Fitting a nanobody to the greasy strands of SsgA

An exposed beta strand poses a double chemical problem. Its backbone offers hydrogen bonds that demand precise geometry, while the greasy side chains around it need a partner of matching shape. This site on the actinomycete sporulation protein SsgA combined such strands with a neighbouring loop and a few acidic residues. Every structure and binding effect described here was computed, and none was measured.

The target sequence: MHHPTDPTNGCRSVREPEVLRRTLSIRVLLSADEAVQLRVRFVHDPADPLAVRMDFPGSPDDIAPWIFSRDLLYAGLRVPSGEGDVRVWPPCPCHGLGAVRILLRSSFAAAVLFVPADELREWLDETFASVPAGEESAHMSWEGPLERLLRPG

The starting nanobody: QVQLVESGGGPVEAGGSLRLSCAASGRTNSAYTFAWFRQAPGKEREFLSVLNLFFGFTSIADSVKGRFTMSRDPAKITVYLQMNGLKPEDTAVYYCAAGSPLLVLGVRSSEGYADWGQGTQVTVSS

Predicted starting complex, target first:
């Protein structure tokens, strides 16, 4: 039901900032030949446009989301991407599933997620439609000034 | 560091049932990975089941699938192992273990778990 005073007949206003969310069905490896299927939720907030947040709907509410670069995740659709605690590999024909692999690491533990590449790309395309590549700094006052200070001339 | 206390063990007749409890205390958070293992005399520690709260999954070893079920109390940091159709081969000391929220690869190996209970004896008579 649209607002009675809205001049756009039958349509809701799109002036509000939109956080984009997508829940995907993924597989998580327990070993070389055993996996479990579960759900993951990806979130992109235009107010923090360089980042993507990832959490797990089956987990307790007080668990902090996993955060990485939107560009890192997008690059991982095509080539190996990431460093340190987060690594992403593109789909491999040998797996036959069209899935990216995401490695999450801590000091002494690791998880490997298989995420459907087509669904992830579709969602990332939506985030780039909302905040285009190269326009992220217009939404982030902090990073713009810092980048200027760190660049030569 | 989390302290784990198992309870609910004891003697039981073959075909019977027991429910083991593992209460977690100390420096706890809701994201631990919890597992049950057992060790029969003269044997290596055997993985039985895992509950990973961070990703929200459970898994049961094939050897006990259909007879054992792992669950938790959502109001407490307490996990349970329901054991049905018990056999003399199930006689062992049963251990609760806790590990990192990201413990997924190698989750069936005892080496991944940092905190262990003292164990509770289950003895199944024929």

Residues are numbered sequentially along each chain, without an antibody scheme. In the starting model, the binder's CDR3 loop made backbone hydrogen bonds with target Leu30 and Ala110, CDR2 laid phenylalanines on the hydrophobic surface, and CDR1 met the target loop around Pro60. Each mutant was made from, and compared with, the best design so far, called the working design.

With p.Phe57Ile + p.Leu105Ile + p.Gly106Val installed, the nanobody was predicted to be a far inferior binder. Binder Phe57 had covered target Leu30, Val36 and Leu38, while binder Leu105 and Gly106 had supplied the backbone pairing. The mutant could not be placed reliably. A branched side chain in place of glycine may have disturbed that pairing, but no single replacement could be blamed.

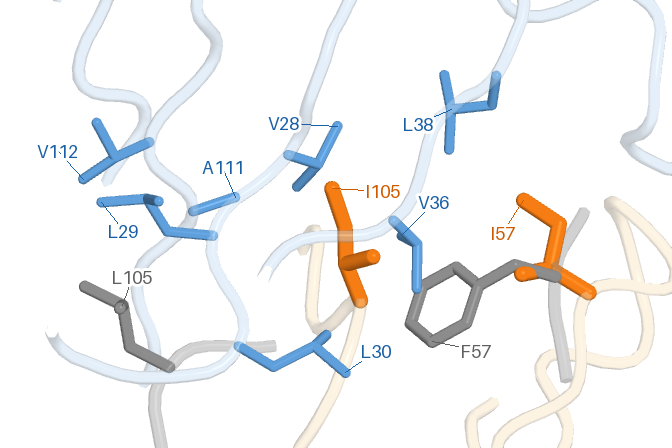
The p.Leu105Ile and p.Phe57Ile replacements on the earlier pose near target Leu29, Leu30, Val36 and Leu38, with old side chains gray, new ones orange and target residues blue. Dashes in these pictures mark polar contacts in a single prediction; the description keeps to bonds found in a majority of the models.

Introduced into the starting binder, p.Phe54Val was a predicted improvement for binding and gave the new working design. The CDR2 phenylalanine had rested against target Phe56 and Ile63, with a backbone hydrogen bond to Ser59. Valine only grazed these residues and Trp66. Meanwhile, binder Phe55 traded target Leu38 for Leu104, and binder Arg108 settled against target Glu34. Removing the ring may have let its neighbours fit better.

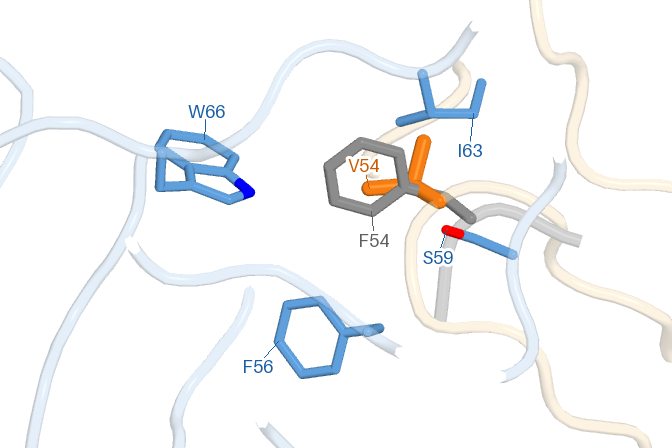
The p.Phe54Val replacement beside target Phe56, Ser59, Ile63 and Trp66.

The computed binding verdict on p.Leu53Met was that it worsened greatly. Leucine at this CDR2 position had leaned on target Pro60, whereas methionine met target Phe108 and Ala109 in a shifted pose. The longer, more flexible chain perhaps fitted the original arrangement poorly.

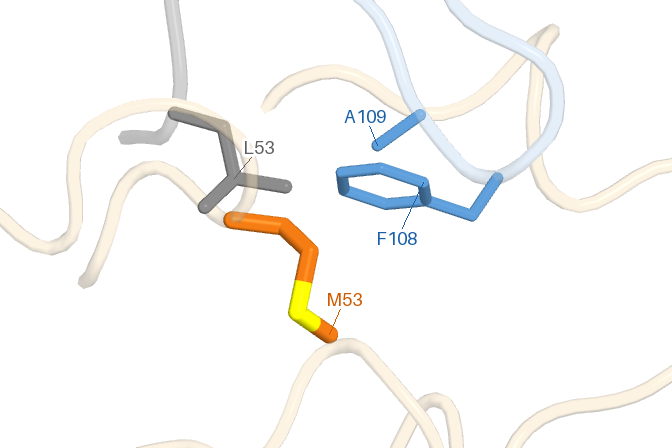
The p.Leu53Met replacement near target Phe108 and Ala109, with the old binder laid onto the new pose.

When the binder was modified through p.Arg108Lys, its predicted affinity rose, and lysine joined the working design. This CDR3 residue kept its salt bridge to target Glu34 but lost arginine's packing against it. Lysine's more compact charged group may have suited the spot, although the contacts did not explain the gain.

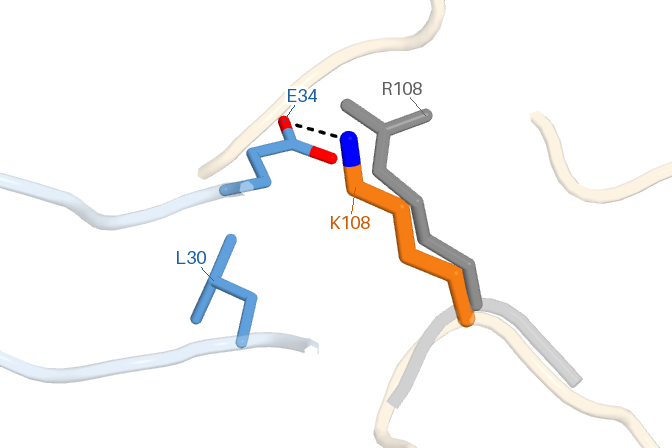
The p.Arg108Lys replacement with target Leu30 and Glu34.

Basically, p.Phe55Trp pushed modelled binding sharply downward. The CDR2 phenylalanine had nestled among target Phe56, Leu104 and Ala111. Tryptophan kept those partners and also reached Val28 and Leu113. Touching more of the target did not mean fitting it better, possibly because the larger ring strained the surrounding interface.

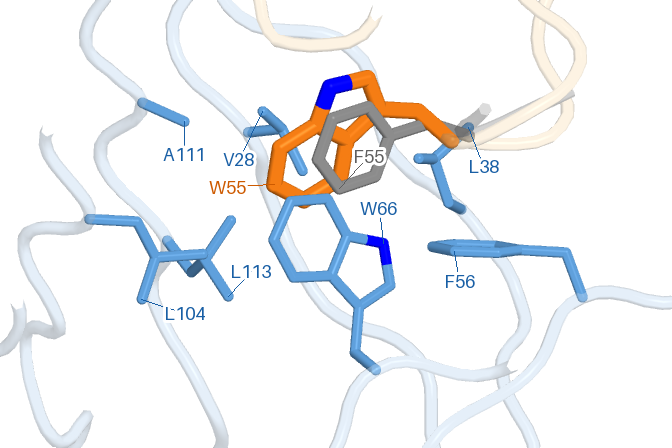
The p.Phe55Trp replacement among target Val28, Phe56, Leu104, Ala111 and Leu113.

The predicted effect of p.Ser30Gly on binding was about neutral, so serine stayed. In the working design, this CDR1 residue no longer held a steady contact with the target, and glycine made none either, leaving little to lose or gain.

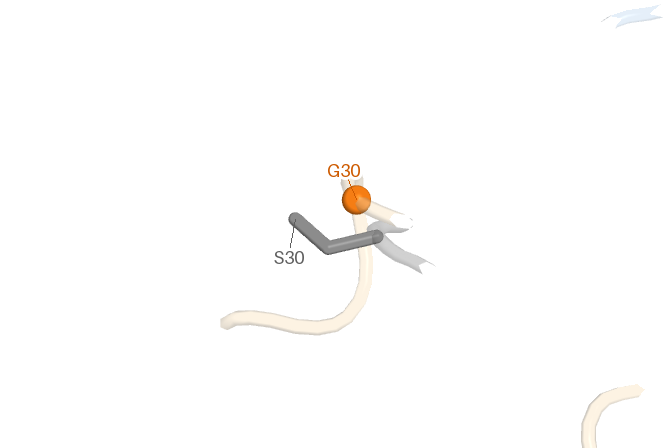
The p.Ser30Gly replacement, with no target residue near enough to draw.

With p.Leu53Ser + p.Gly56His + p.Val104Gln installed, the nanobody was computed to be a much poorer binder. Binder Leu53 had touched target Pro60, binder Gly56 had skimmed target Leu38, Gly58 and Ser59, and binder Val104 had sat on target Ala111. No trustworthy pose emerged. Making greasy contacts polar and adding bulk at a glycine were both plausible causes.

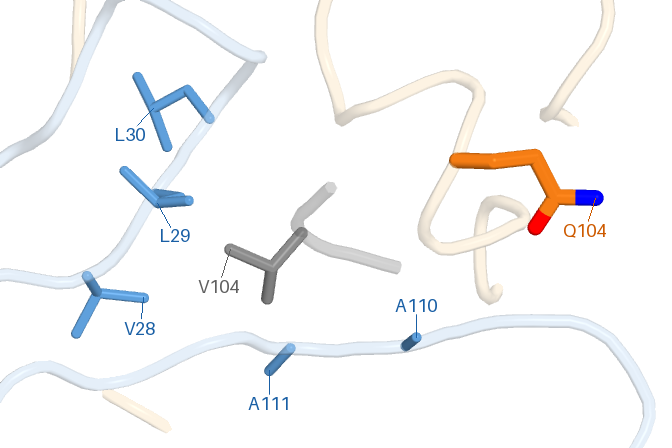
The p.Val104Gln replacement on the earlier pose, near target Val28, Leu30 and Ala111.

Introduced together, p.Gly56Leu + p.Ser100Phe + p.Leu105Gln were a major setback for predicted binding. The binder's small Gly56 and Ser100 had only brushed the target, the latter at Ala109. Binder Leu105 had lain against target Ser31 and paired with the backbone of Ala110. The added bulk may have crowded the interface, but the mutant's placement was too uncertain to tell.

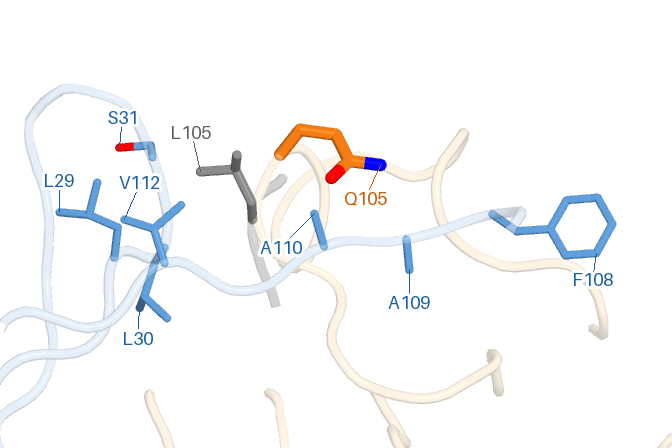
The p.Leu105Gln replacement on the earlier pose, near target Leu29, Ser31 and Ala110.

For p.Leu53Tyr, the modelled verdict was greatly worsened binding. Leucine had rested on target Pro60, and with tyrosine there was no dependable complex to inspect. Together with the methionine result, this suggested little tolerance for longer or bulkier side chains beside that target loop.

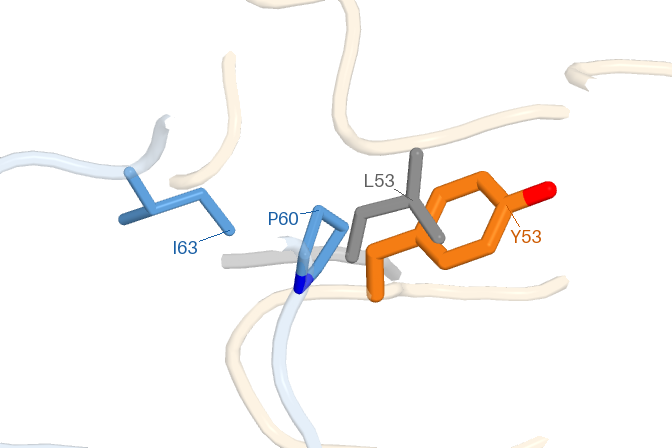
The p.Leu53Tyr replacement beside target Pro60 and Ile63.

When the binder was altered through p.Phe55Tyr + p.Leu102Phe + p.Val107Asp, its predicted affinity fell steeply, and its position became uncertain. In CDR3, Leu102 had fitted against target Trp66 and the stretch from Leu104 to Ala110, while binder Val107 had covered target Leu30. The mutant enlarged the first, charged the second and added a hydroxyl to binder Phe55 in its greasy surroundings. Any of these could have been costly.

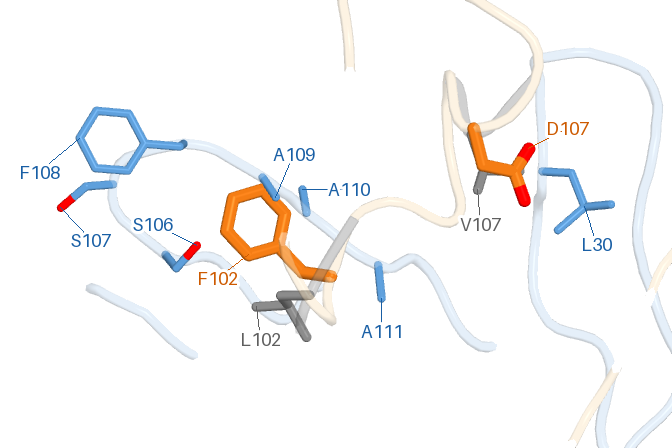
The p.Leu102Phe and p.Val107Asp replacements on the earlier pose, near target Leu30, Ser106, Ala109 and Ala110.

Basically, p.Leu53Gly left computed binding about where it was, and the working design kept leucine. Glycine only skimmed target Ser59, Pro60 and Ile63, but binder Ser30 regained its contact with target Pro60 and its hydrogen bond to Asp62. The leucine side chain therefore seemed dispensable, perhaps because CDR1 compensated.

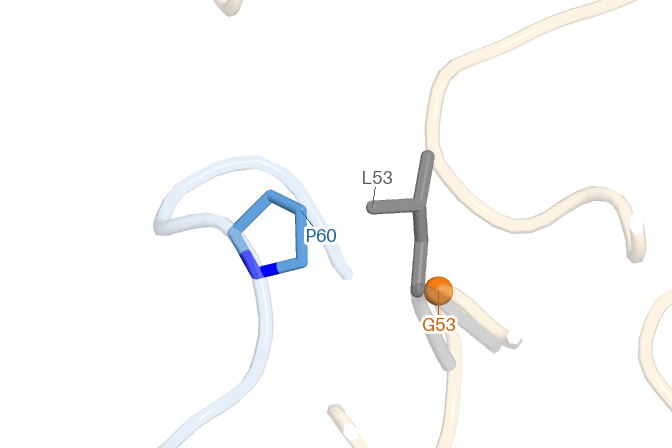
The p.Leu53Gly replacement next to target Pro60.

The expected effect of p.Leu102Met + p.Val104Ala + p.Gly106Ile on binding was strongly negative. Binder Leu102 and Gly106 had bonded to the backbones of target Ala110 and Leu30, respectively, with binder Val104 on target Ala111 between them. No convincing pose remained. This was another poor result involving a branched residue at binder position 106, though again other replacements shared the suspicion.

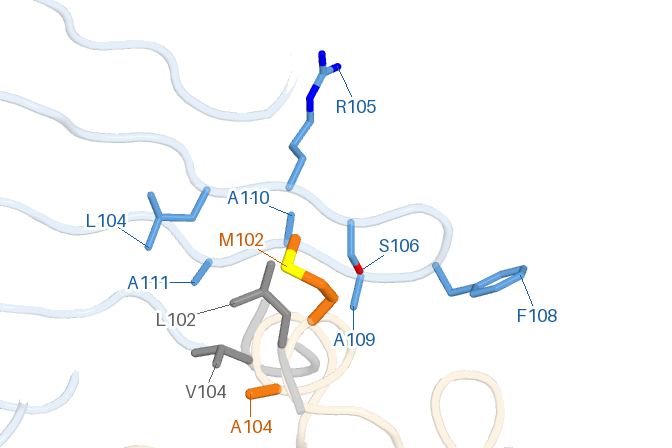
The p.Leu102Met and p.Val104Ala replacements on the earlier pose, near target Leu104, Ser106, Ala110 and Ala111.

With p.Gly56Arg + p.Val104Ile + p.Leu105Asn installed, the nanobody was modelled as a far weaker binder, with no reliable placement. Binder Gly56 had lain close to target Leu38, and binder Val104 and Leu105 had met target Ala111 and Ser31. Crowding at the first two positions, or losing leucine's greasy surface at the third, might have been responsible.

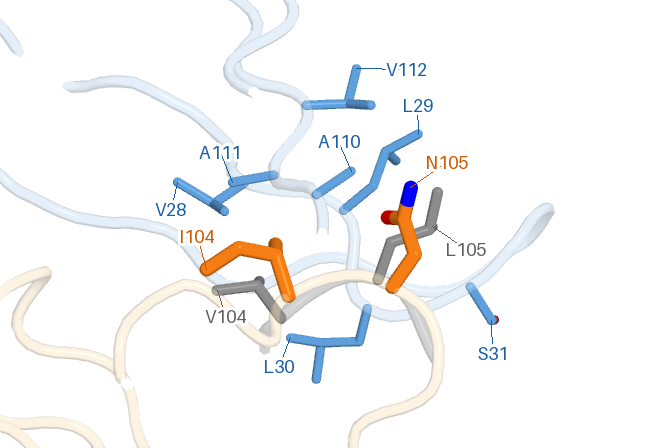
The p.Leu105Asn and p.Val104Ile replacements on the earlier pose, near target Leu29, Ser31, Ala110 and Ala111.

Introduced as a set, p.Asn29Ser + p.Leu53Gly + p.Val54Glu improved predicted binding, and all three entered the working design. Where valine had made only glancing contact, binder Glu54 formed a hydrogen bond with target Trp66, whose ring NH is a natural donor for a carboxylate. Gly53 loosened the contact with target Pro60, and binder Ser30 again engaged Pro60 and Asp62. Binder position 29 had no steady contact before or after. Since glycine alone had been neutral, the glutamate bond was an attractive explanation, but no mutant isolated it.

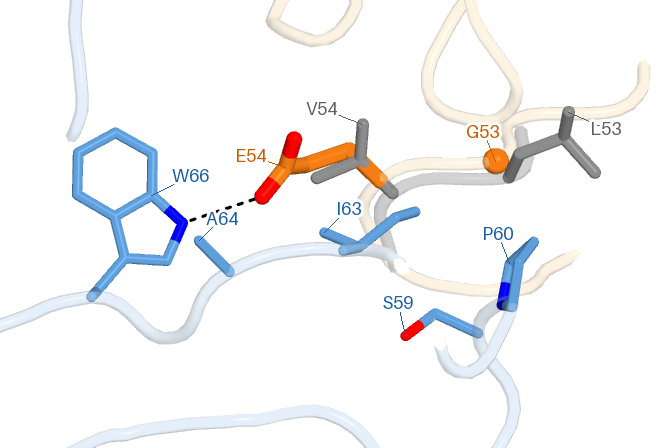
The p.Val54Glu and p.Leu53Gly replacements with target Ser59, Pro60, Ile63 and Trp66.

The computed verdict on p.Phe55Trp in this new background was much worse binding. Tryptophan gave up target Phe56, Leu104 and Ala111 for Val28 and Leu38. Binder Leu102 also lost target Ser106, and binder Leu105 lost target Leu29, suggesting that the large ring unsettled CDR3 as well.

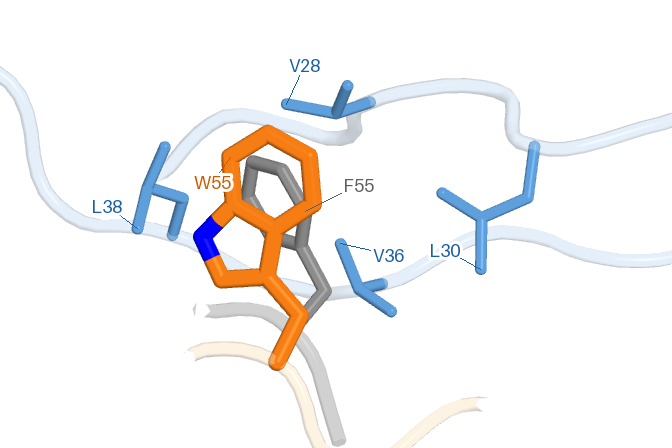
The p.Phe55Trp replacement near target Val28, Leu30, Val36 and Leu38, with the old binder laid onto the new pose.

When the binder was modified through p.Phe55Leu, its predicted affinity dropped sharply. Phenylalanine had contacted target Phe56, Leu104 and Ala111, while the leucine mutant could not be positioned with confidence. Greasiness alone was apparently insufficient, and the size and flatness of the ring probably mattered.

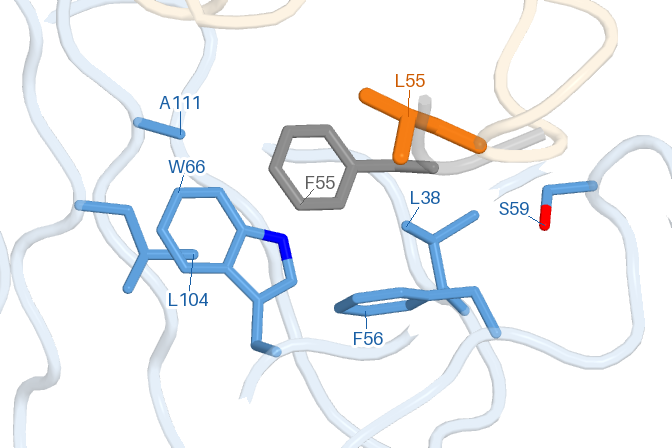
The p.Phe55Leu replacement on the earlier pose, among target Phe56, Trp66, Leu104 and Ala111.

The best design overall differed from the start by p.Asn29Ser + p.Leu53Gly + p.Phe54Glu + p.Arg108Lys. It was predicted to bind far better than the starting nanobody, through a confidently modelled interface.

Its sequence: QVQLVESGGGPVEAGGSLRLSCAASGRTSSAYTFAWFRQAPGKEREFLSVLNGEFGFTSIADSVKGRFTMSRDPAKITVYLQMNGLKPEDTAVYYCAAGSPLLVLGVKSSEGYADWGQGTQVTVSS

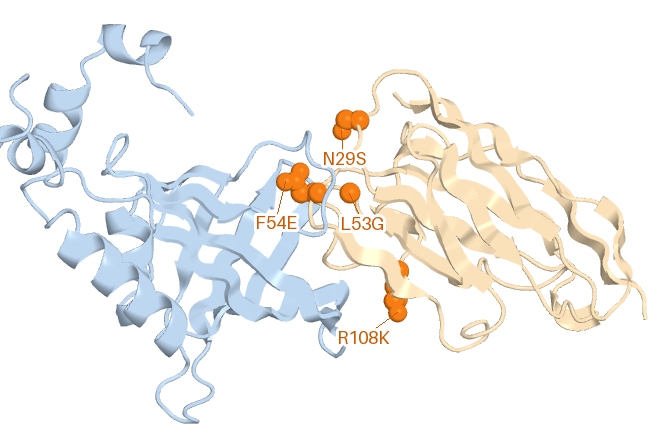
The whole final complex, with the target pale blue, the binder pale orange and side chains that differ from the start as orange spheres.

For this target, the predictions favored a CDR3 that paired its backbone with the target's strands, through binder Leu102 and Leu105 to target Ala110 and binder Gly106 to target Leu30. Binder Phe55, Phe57, Leu102, Val104, Leu105 and Val107 supplied the hydrophobic cover. The case for phenylalanine at 55 was the clearest, since both tryptophan and leucine fared badly alone. The other positions in this group were changed only in combination.

Around that core, the predictions favored lysine at binder position 108 opposite target Glu34, and glycine or leucine at 53, with glycine accompanied by a bond from binder Ser30 to target Asp62. At binder position 54, valine beat phenylalanine, and the best combination had glutamate reaching target Trp66. The predictions argued against methionine or tyrosine at 53 and, less specifically, against combinations that enlarged binder Gly56 or Gly106 or made the greasy CDR3 residues polar.